# Reading an antibody interface with Immunity protein 53

The starting design is an antibody Fv that sits against Immunity protein 53 mainly through CDR-L3, helped by CDR-L1, CDR-H2 and CDR-H3.

Target sequence: MTTEFWIEKGWGESVDNATIEDTNVAIEEIIKISKEHGTFWVGHNDKEYVLEIHKDLDLFLIYGENQDKKIQTKFVNWDECRHFLEMYFSKDFLGLKEQIKLKAFSNS

Starting design: VH: QVQLVQSGAEVKKPGASVKVSCKAFGYTFTDEVIHWVRQAPGQGLEWVGWIRLSSGSTRYAQKFQGRVTMTRDTSISTAYMELSRLRSDDTAVYYCARRDDKEGFPFDSWGQGTMVTVSS VL: DIQMTQSPSSVSASVGDRVTIACQASQYYSSYVNWYQQRPGKAPQLLIYKDDELESGVPSRFSGSGSGTDFTLTINSLQPEDFATYYCQQNANRRTTFGGGTKLEIK

The predicted pose of the binder on its target:
């Protein structure tokens, strides 16, 4: 199956043609990894948006023509992380950006 | 053991383009990631970008975005890097390297390097 | 982007000495660190991956260690062939970063 998405895991695996189901595998793995290497990234072959997801529940959206812009929030559990990932795989990048900003504002 | 053999040295004028090739021996070019790394005389290693050979997907360092193009021809097991609008500070040895998909994504095989000299 | 700050930039040592080279990542959640050796006029060669795993054929006098943002390469009992330049490297978000290098010279 060919998709437009990829996953890169800080603990040493790269997944091309990634699906949303592959992110469930990444989540199960990151729970067991030490914090030092507990990050994975989800991206698109042609779009600038990248989600950066941390074991300690920080989430970043990287964007911009040079991927030089970054917004962040903290999710409360891995089910909330899956919600952000569902938006990503639906290519709802503007909605994703708005939800991250809204959640970050509410937490401040 | 995988061998990566690169094209020969190039001398270019500012404003020109250069295309360096990297041919793989010892395996069939299928689902590998080839990185390009350059090294100016007396300087350290600088990452340029990568290409996935199966799909042609690429990623470029921000510094080179808009000036570099990476391509491949899997029928002859060859990857290419083209750098345009050359400047004197692009003078460097350009290496290709294969990424191993094990922990840390190390570059386990390197080409011999291609010297590109840009002078007026 | 993650920056890799490598120190020292050069070191003079004698055959038989113990040398330690440091590499510091700019972010706490870095991927694994790899180390490369580059002899004069040659391409780099993989030495260590996954912070501390020796690549096949690498002598046991080489070792890697580290956690968090601080990583080291140690060479016990230097040999003449070890006088070279050493680079650390990491990969994150499908981008690669090398340290600035450490040139190891004979005293």
């Amino acid at each position: 199956m060919t998709t437009e998405f990829w996953i890169e895991k800080g603990w040493g695996e790269s997944v091309d043609n990634a699906t949303i189901e592959d992110t469930n595998v990444a989540i199960e793995e990151i729970i067991k990894i030490s914090k030092e290497h507990g990050t994975f990234w989800v991206g698109h072959n042609d779009k600038e948006y990248v989600l950066e997801i941390h074991k300690d529940l920080d989430l970043f959206l990287i964007y911009g023509e040079n991927q030089d812009k970054k917004i962040q929030t903290k999710f409360v559990n891995w089910d909330e992380c899956r919600h952000f990932l569902e938006m990503y795989f639906s290519k709802d990048f503007l909605g994703l950006k708005e939800q991250i900003k809204l959640k970050a504002f509410s937490n401040s | 053991q995988v061998q990566l053999v690169q094209s020969g040295a190039e001398v270019k004028k500012p404003g020109a383009s250069v295309k360096v090739s990297c041919k793989a021996f010892g395996y069939t070019f299928t689902d590998e990631v080839i990185h390009w790394v350059r090294q100016a005389p007396g300087q350290g290693l600088e990452w340029v970008g990568w290409i996935r050979l199966s799909s042609g997907s690429t990623r470029y360092a921000q510094k080179f975005q808009g000036r570099v193009t990476m391509t491949r021809d899997t029928s002859i097991s060859t990857a290419y890097m083209e750098l345009s609008r050359l400047r004197s500070d692009d003078t460097a040895v350009y290496y290709c390297a294969r990424r191993d998909d094990k922990e840390g994504f190390p570059f386990d095989s390197w080409g011999q390097g291609t010297m590109v000299t840009v002078s007026s | 982007d993650i920056q890799m700050t490598q120190s020292p930039s050069s070191v003079s040592a004698s055959v038989g000495d113990r040398v330690t080279i440091a590499c510091q990542a700019s972010q706490y959640y870095s991927s694994y660190v790899n180390w490369y050796q580059q002899r004069p006029g040659k391409a780099p060669q993989l030495l260590i991956y996954k912070d501390d795993e020796l690549e096949s054929g690498v002598p046991s006098r080489f070792s890697g260690s580290g956690s968090g943002t601080d990583f080291t390469l140690t060479i016990n009992s230097l040999q003449p062939e070890d006088f070279a330049t050493y680079y650390c490297q990491q990969n994150a978000n499908r981008r690669t970063t090398f340290g600035g290098g450490t040139k190891l010279e004979i005293k």

Numbering runs sequentially along each chain. Binder residues are marked VH or VL, and unmarked residues belong to the target. All structures and binding effects here come from computational prediction, not laboratory measurement.

VL Ala92, VL Asn93 and VL Arg94 lie against the target's strands, around Trp6, Glu8 and Trp41. VH Phe105 covers Glu8 and the loop from Gly12 to Ser14, while VH Arg52 pairs with Asp16. Each candidate is built from and compared with the reference, the best design so far.

## 1. VL Y32W

VL Tyr32, in CDR-L1, rests against Trp11 and His37. How would tryptophan change the binder's engagement with the target?

Predicted engagement stays about the same, and the reference stands. The larger ring lies against Lys35 and hydrogen-bonds to the Gly10 backbone, apparently an even trade for the old contacts.

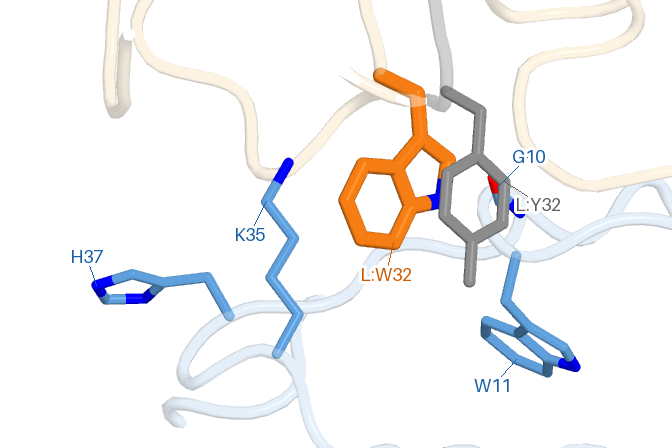
VL Y32W near Gly10, Trp11, Lys35 and His37, with the old side chain gray, the new one orange and target residues blue. Each close-up shows one of several predicted models, with close polar atoms joined by dashes; the text goes by what most predictions agree on, which may be fewer bonds.

## 2. VL Y32G

Glycine removes the same ring from beside Trp11 and His37. Briefly, what does that do to binding?

It impairs predicted binding and is not kept. VL Gly32 makes no lasting contact, suggesting that this position needs a substantial side chain to reach the target's loops.

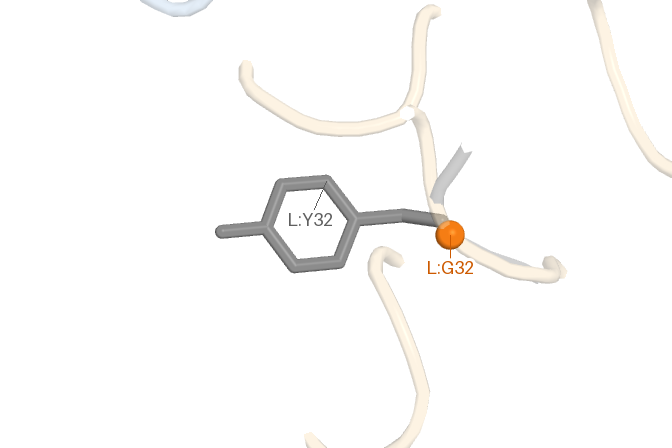
VL Y32G, with the old binder laid onto the new pose and no target residue close enough to draw.

## 3. VH F105Q and VL S31T/Y32F/N93R

VH Phe105 covers Glu8 and Gly12 to Ser14, and VL Ser31 grazes Gly10 and His37. VL Tyr32 meets Trp11 and His37, while VL Asn93 contacts Glu8 and Trp41. Is this candidate affinity-enhancing, affinity-reducing or neutral?

It is predicted to be affinity-reducing and is dropped. VH Gln105 offers only a hydrogen bond to the Gly12 backbone. VL Thr31 reaches Trp41, VL Phe32 touches Trp11 and Lys35, and VL Arg93 adds Ile62. Losing the broad packing of VH Phe105 may outweigh these gains, but no change is isolated.

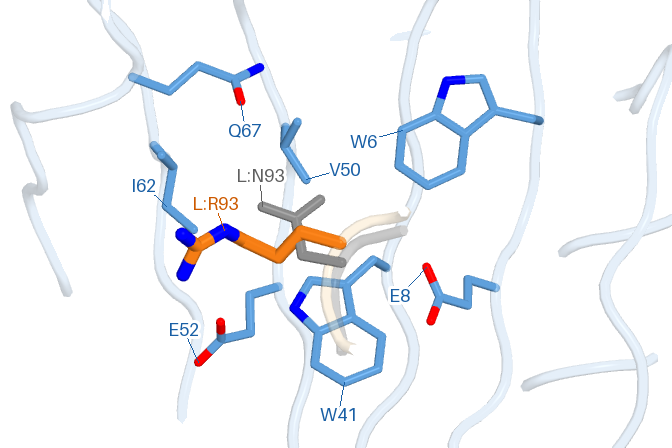
VL N93R with Trp6, Glu8, Trp41, Ile62 and Gln67.

## 4. VH R99A

VH Arg99, in CDR-H3, only brushes Ser14. How would alanine alter engagement?

Modelled engagement is essentially unchanged, so arginine stays. VH Ala99 has no stable contact, and small shifts elsewhere seem to balance out. The long side chain appears dispensable in this pose.

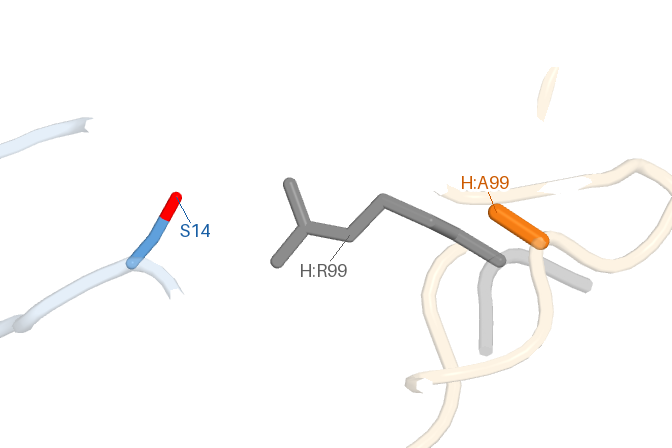
VH R99A beside Ser14.

## 5. VH R99E

Glutamate reverses the charge of that same arginine near Ser14. What is the effect on binding, in short?

Predicted binding is severely impaired, and the change is rejected. The binder cannot be placed reliably on the target. Since alanine is tolerated, the likely problem is the added negative charge facing a surface that carries Glu8, Glu13 and Asp16.

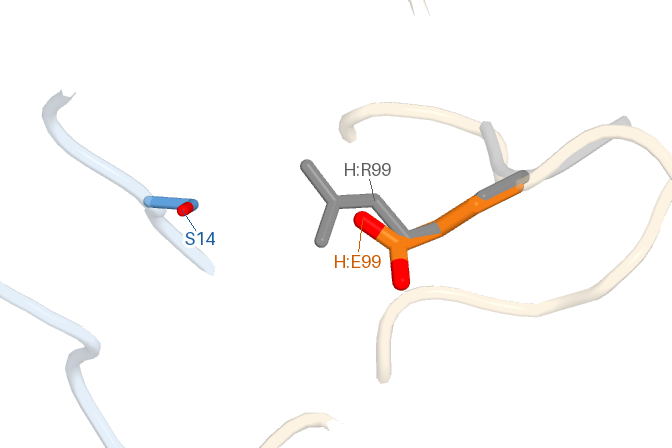
VH R99E near Ser14, with the candidate laid onto the earlier design's pose.

## 6. VL R94I

VL Arg94, in CDR-L3, lies against Trp6, forms salt bridges with Glu8 and Asp16, and hydrogen-bonds to Ser14. Its backbone also bonds to Glu8. Would you class isoleucine as enhancing, reducing or neutral for affinity?

It sharply reduces predicted affinity and is discarded. No dependable binding arrangement emerges, plausibly because a branched hydrocarbon cannot replace arginine's polar interactions.

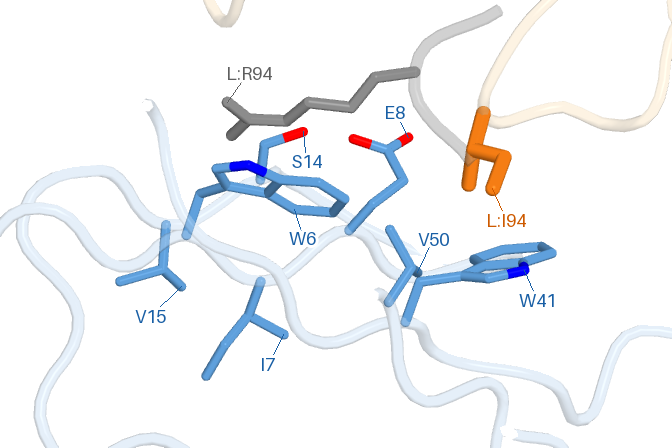
VL R94I with Trp6, Glu8, Ser14 and Trp41.

## 7. VH S57A/R99E/E103L and VL N91M

Each original residue makes only glancing contact: VH Ser57 with Asn45, VH Arg99 with Ser14, VH Glu103 with Trp11 and Gly12, and VL Asn91 with Glu8. How would replacing them together affect engagement?

Computed engagement is far weaker, and the reference holds. The binder's placement becomes uncertain. VH R99E does similar damage alone and could explain the result, so the other changes cannot be judged.

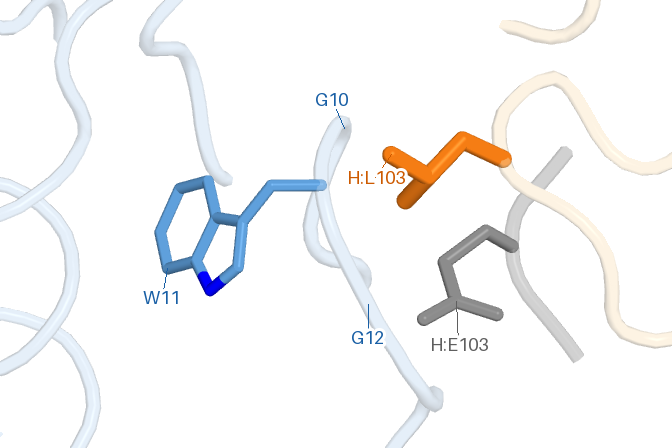
VH E103L beside Gly10, Trp11 and Gly12.

## 8. VL N91H

VL Asn91, in CDR-L3, scarcely reaches Glu8. Put briefly, what does histidine mean for binding?

It improves predicted binding, and this candidate becomes the reference. VL His91 hydrogen-bonds to Glu8, probably because its ring carries a donor closer to the carboxylate. Elsewhere, VH Arg59 bonds to Gln67, VL Gln27 bonds to Lys70, and VH Asp31 no longer sits near the like-charged Asp16, although VL Arg94 loses some contact with Glu8 and Ser14.

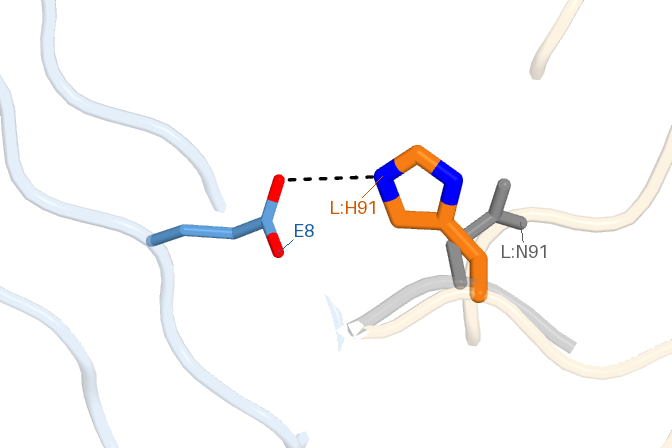
VL N91H beside Glu8.

## 9. VH R52K/P106A and VL Y29T/S31T

VH Arg52 forms a salt bridge with Asp16, while VH Pro106 has no consistent target contact. VL Tyr29 leans on Trp41 and Glu52 and bonds through its backbone to Thr39. VL Ser31 skims Gly10, Glu36, His37 and Trp41. Is the combination affinity-enhancing, affinity-reducing or neutral?

It is modelled as affinity-enhancing, and all four changes enter the reference. VH Lys52 preserves the salt bridge, and VH Ala106 still has no consistent contact. VL Thr29 retains only the backbone bond, while VL Thr31 settles against Trp41. That threonine's added methyl group may suit the aromatic surface, but the credit belongs to the whole set.

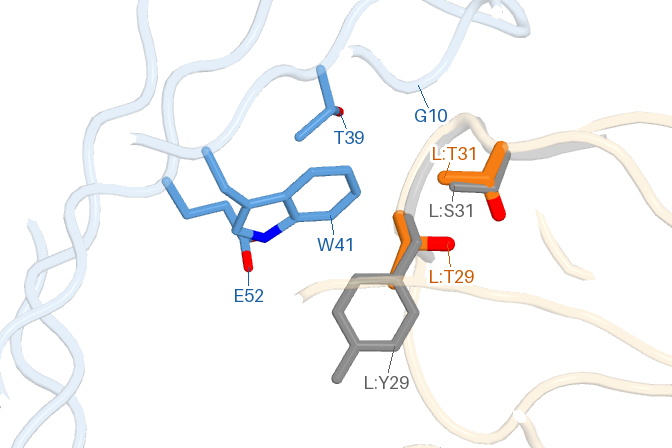
VL Y29T/S31T with Gly10, Thr39, Trp41 and Glu52.

## 10. VL R94N

In the current reference, VL Arg94 rests on Trp6 and bonds through its backbone to Glu8. How would asparagine change engagement?

It greatly weakens predicted engagement, so arginine remains. VL Asn94 keeps the backbone bond and adds a hydrogen bond to Ser14, but leaves Trp6, and VL Tyr32 loses Trp11. Taken with the isoleucine result, this suggests that the site favors arginine's combination of length and charge.

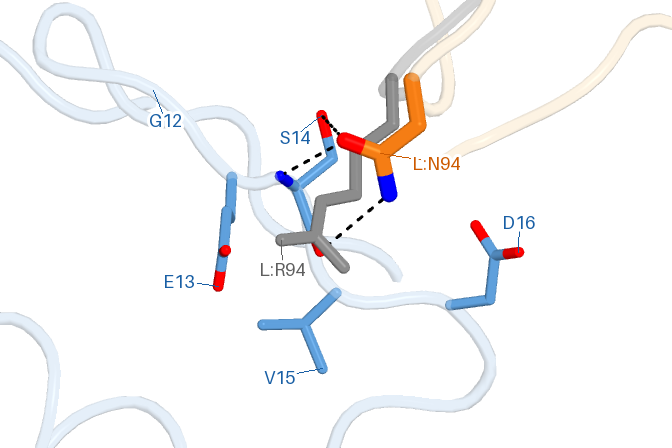
VL R94N near Gly12 through Asp16, with the old binder laid onto the new pose.

## 11. VH D101E

VH Asp101, in CDR-H3, lightly touches Gly12, Glu13 and Ser14. In brief, does a longer acid affect binding?

There is no appreciable predicted effect, and the change is left behind. VH Glu101 gains a hydrogen bond to the Ser14 backbone, perhaps offset by the cost of ordering a more flexible side chain.

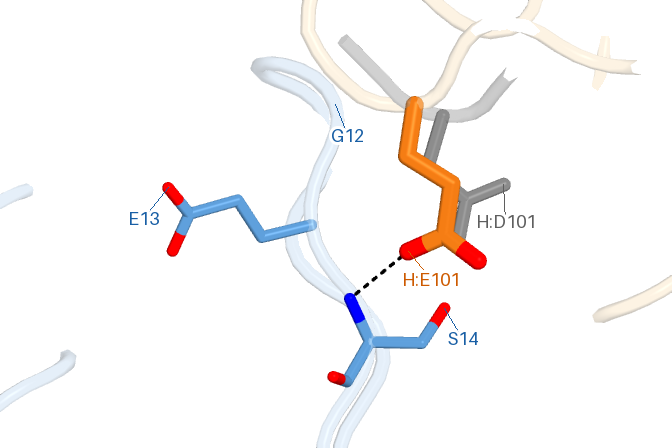
VH D101E with Gly12, Glu13 and Ser14.

## 12. VL S30T

VL Ser30, in CDR-L1, sits against His37 and Gly38. Should threonine count as enhancing, reducing or neutral for affinity?

The prediction is roughly neutral, so serine stays. VL Thr30 keeps both contacts and adds a hydrogen bond to Thr39. The contacts do not explain why this brings no clear gain.

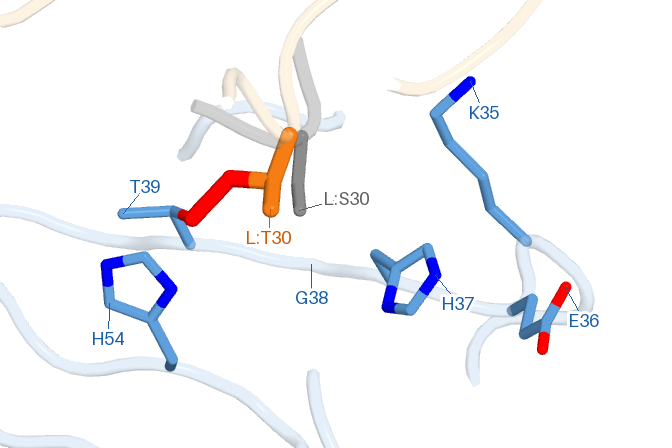
VL S30T with His37, Gly38, Thr39 and His54.

## 13. VH K52V and VL S30I/H91Y/R94W

VH Lys52 pairs with Asp16, and VL Ser30 touches His37 and Gly38. VL His91 bonds to Glu8, while VL Arg94 contacts Trp6 and Glu8. How would these more hydrophobic replacements change engagement?

Engagement is expected to be much weaker, and none is kept. The candidate has no trustworthy docked position. Removing two positive charges opposite an acidic surface is a plausible cause, and added bulk may contribute, but the effects cannot be separated.

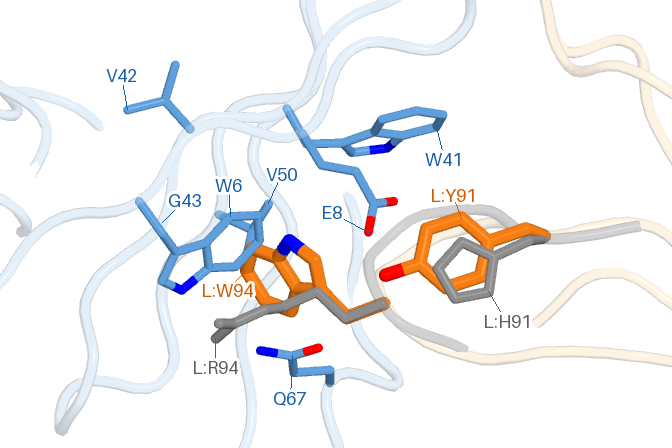
VL H91Y/R94W near Trp6, Glu8, Trp41 and Val50, with the candidate laid onto the earlier design's pose.

## 14. VL N93F

VL Asn93 lies on Trp41, hydrogen-bonds to Gln67 and bonds through its backbone to Glu8. Briefly, what happens to binding with phenylalanine?

Predicted binding suffers badly, and the reference stands. The backbone bond survives and the ring contacts Trp41, Val50, Ile62 and Gln67, but the Gln67 hydrogen bond disappears. VL Thr29 also loses Thr39, VH Phe105 loses Glu8, and VH Gln62 loses Asn66. Accommodating the ring may disturb the wider fit.

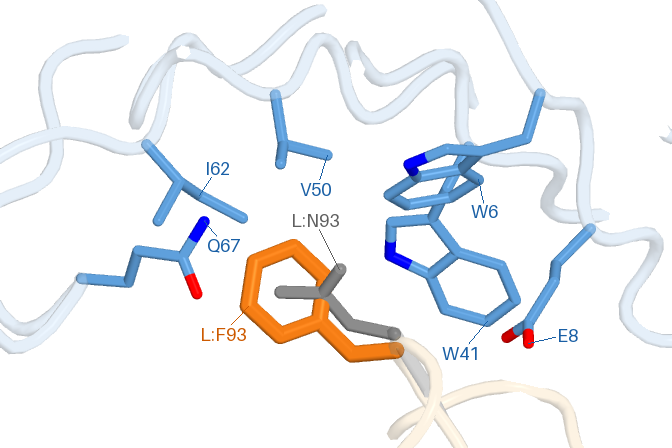
VL N93F with Glu8, Trp41, Val50, Ile62 and Gln67.

## 15. VL Y32W

VL Tyr32 still rests against Trp11 and His37. Is tryptophan affinity-enhancing, affinity-reducing or neutral in this reference?

It is computed to be affinity-enhancing and is carried forward. The binder shifts, and VL Trp32 nestles among Gly10, Trp11, Ile33, Lys35, His37 and Gly38, hydrogen-bonding to the backbone and side chain of His37. VH Arg99 gains a salt bridge with Glu8, and VH Lys102 reaches Trp11. Because the same change is neutral in the starting design, the intervening changes probably allow a pose that makes use of the larger ring.

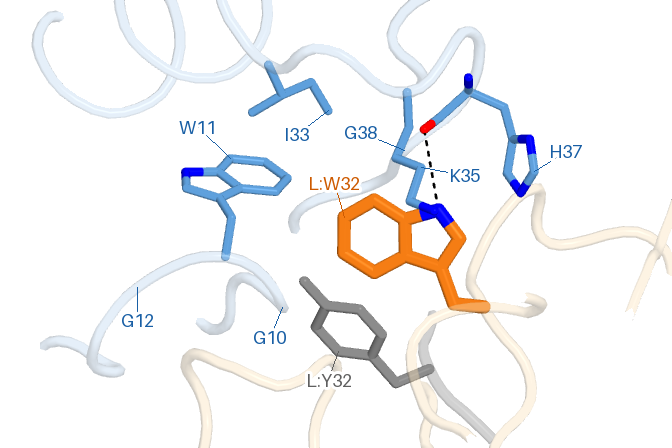
VL Y32W with Gly10, Trp11, Ile33, Lys35, His37 and Gly38.

## The final design and what the target favors

Candidate 15 is the best overall, with a confidently modelled interface and far better predicted binding than the start. It carries VH R52K/P106A and VL Y29T/S31T/Y32W/N91H.

Final design: VH: QVQLVQSGAEVKKPGASVKVSCKAFGYTFTDEVIHWVRQAPGQGLEWVGWIKLSSGSTRYAQKFQGRVTMTRDTSISTAYMELSRLRSDDTAVYYCARRDDKEGFAFDSWGQGTMVTVSS VL: DIQMTQSPSSVSASVGDRVTIACQASQYTSTWVNWYQQRPGKAPQLLIYKDDELESGVPSRFSGSGSGTDFTLTINSLQPEDFATYYCQQHANRRTTFGGGTKLEIK

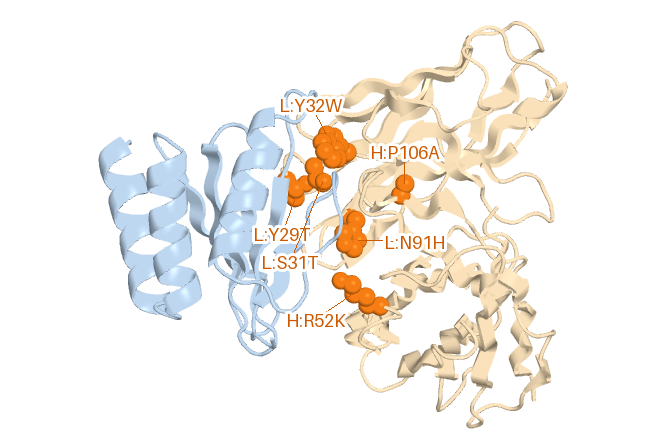
The final complex, with the target pale blue, the binder pale orange and side chains that differ from the start as orange spheres.

In CDR-L3, the predictions favor polar side chains fitted to the target's strands: histidine at VL 91 to bond with Glu8, a compact asparagine at VL 93 beside Trp41 and Gln67, and arginine at VL 94 against Trp6 and Glu8.

For the target's loops, they favor a large aromatic at VL 32, with tryptophan preferred once the other retained changes are present. Threonine at VL 31, phenylalanine at VH 105 and a positive charge at VH 52 opposite Asp16 also support the modelled interface, though none is tested alone.

The predictions argue against an acid at VH 99, glycine at VL 32, phenylalanine at VL 93 and replacing VL Arg94. An extra hydrogen bond or more local packing does not by itself improve predicted binding, so judge each change by how the whole interface responds.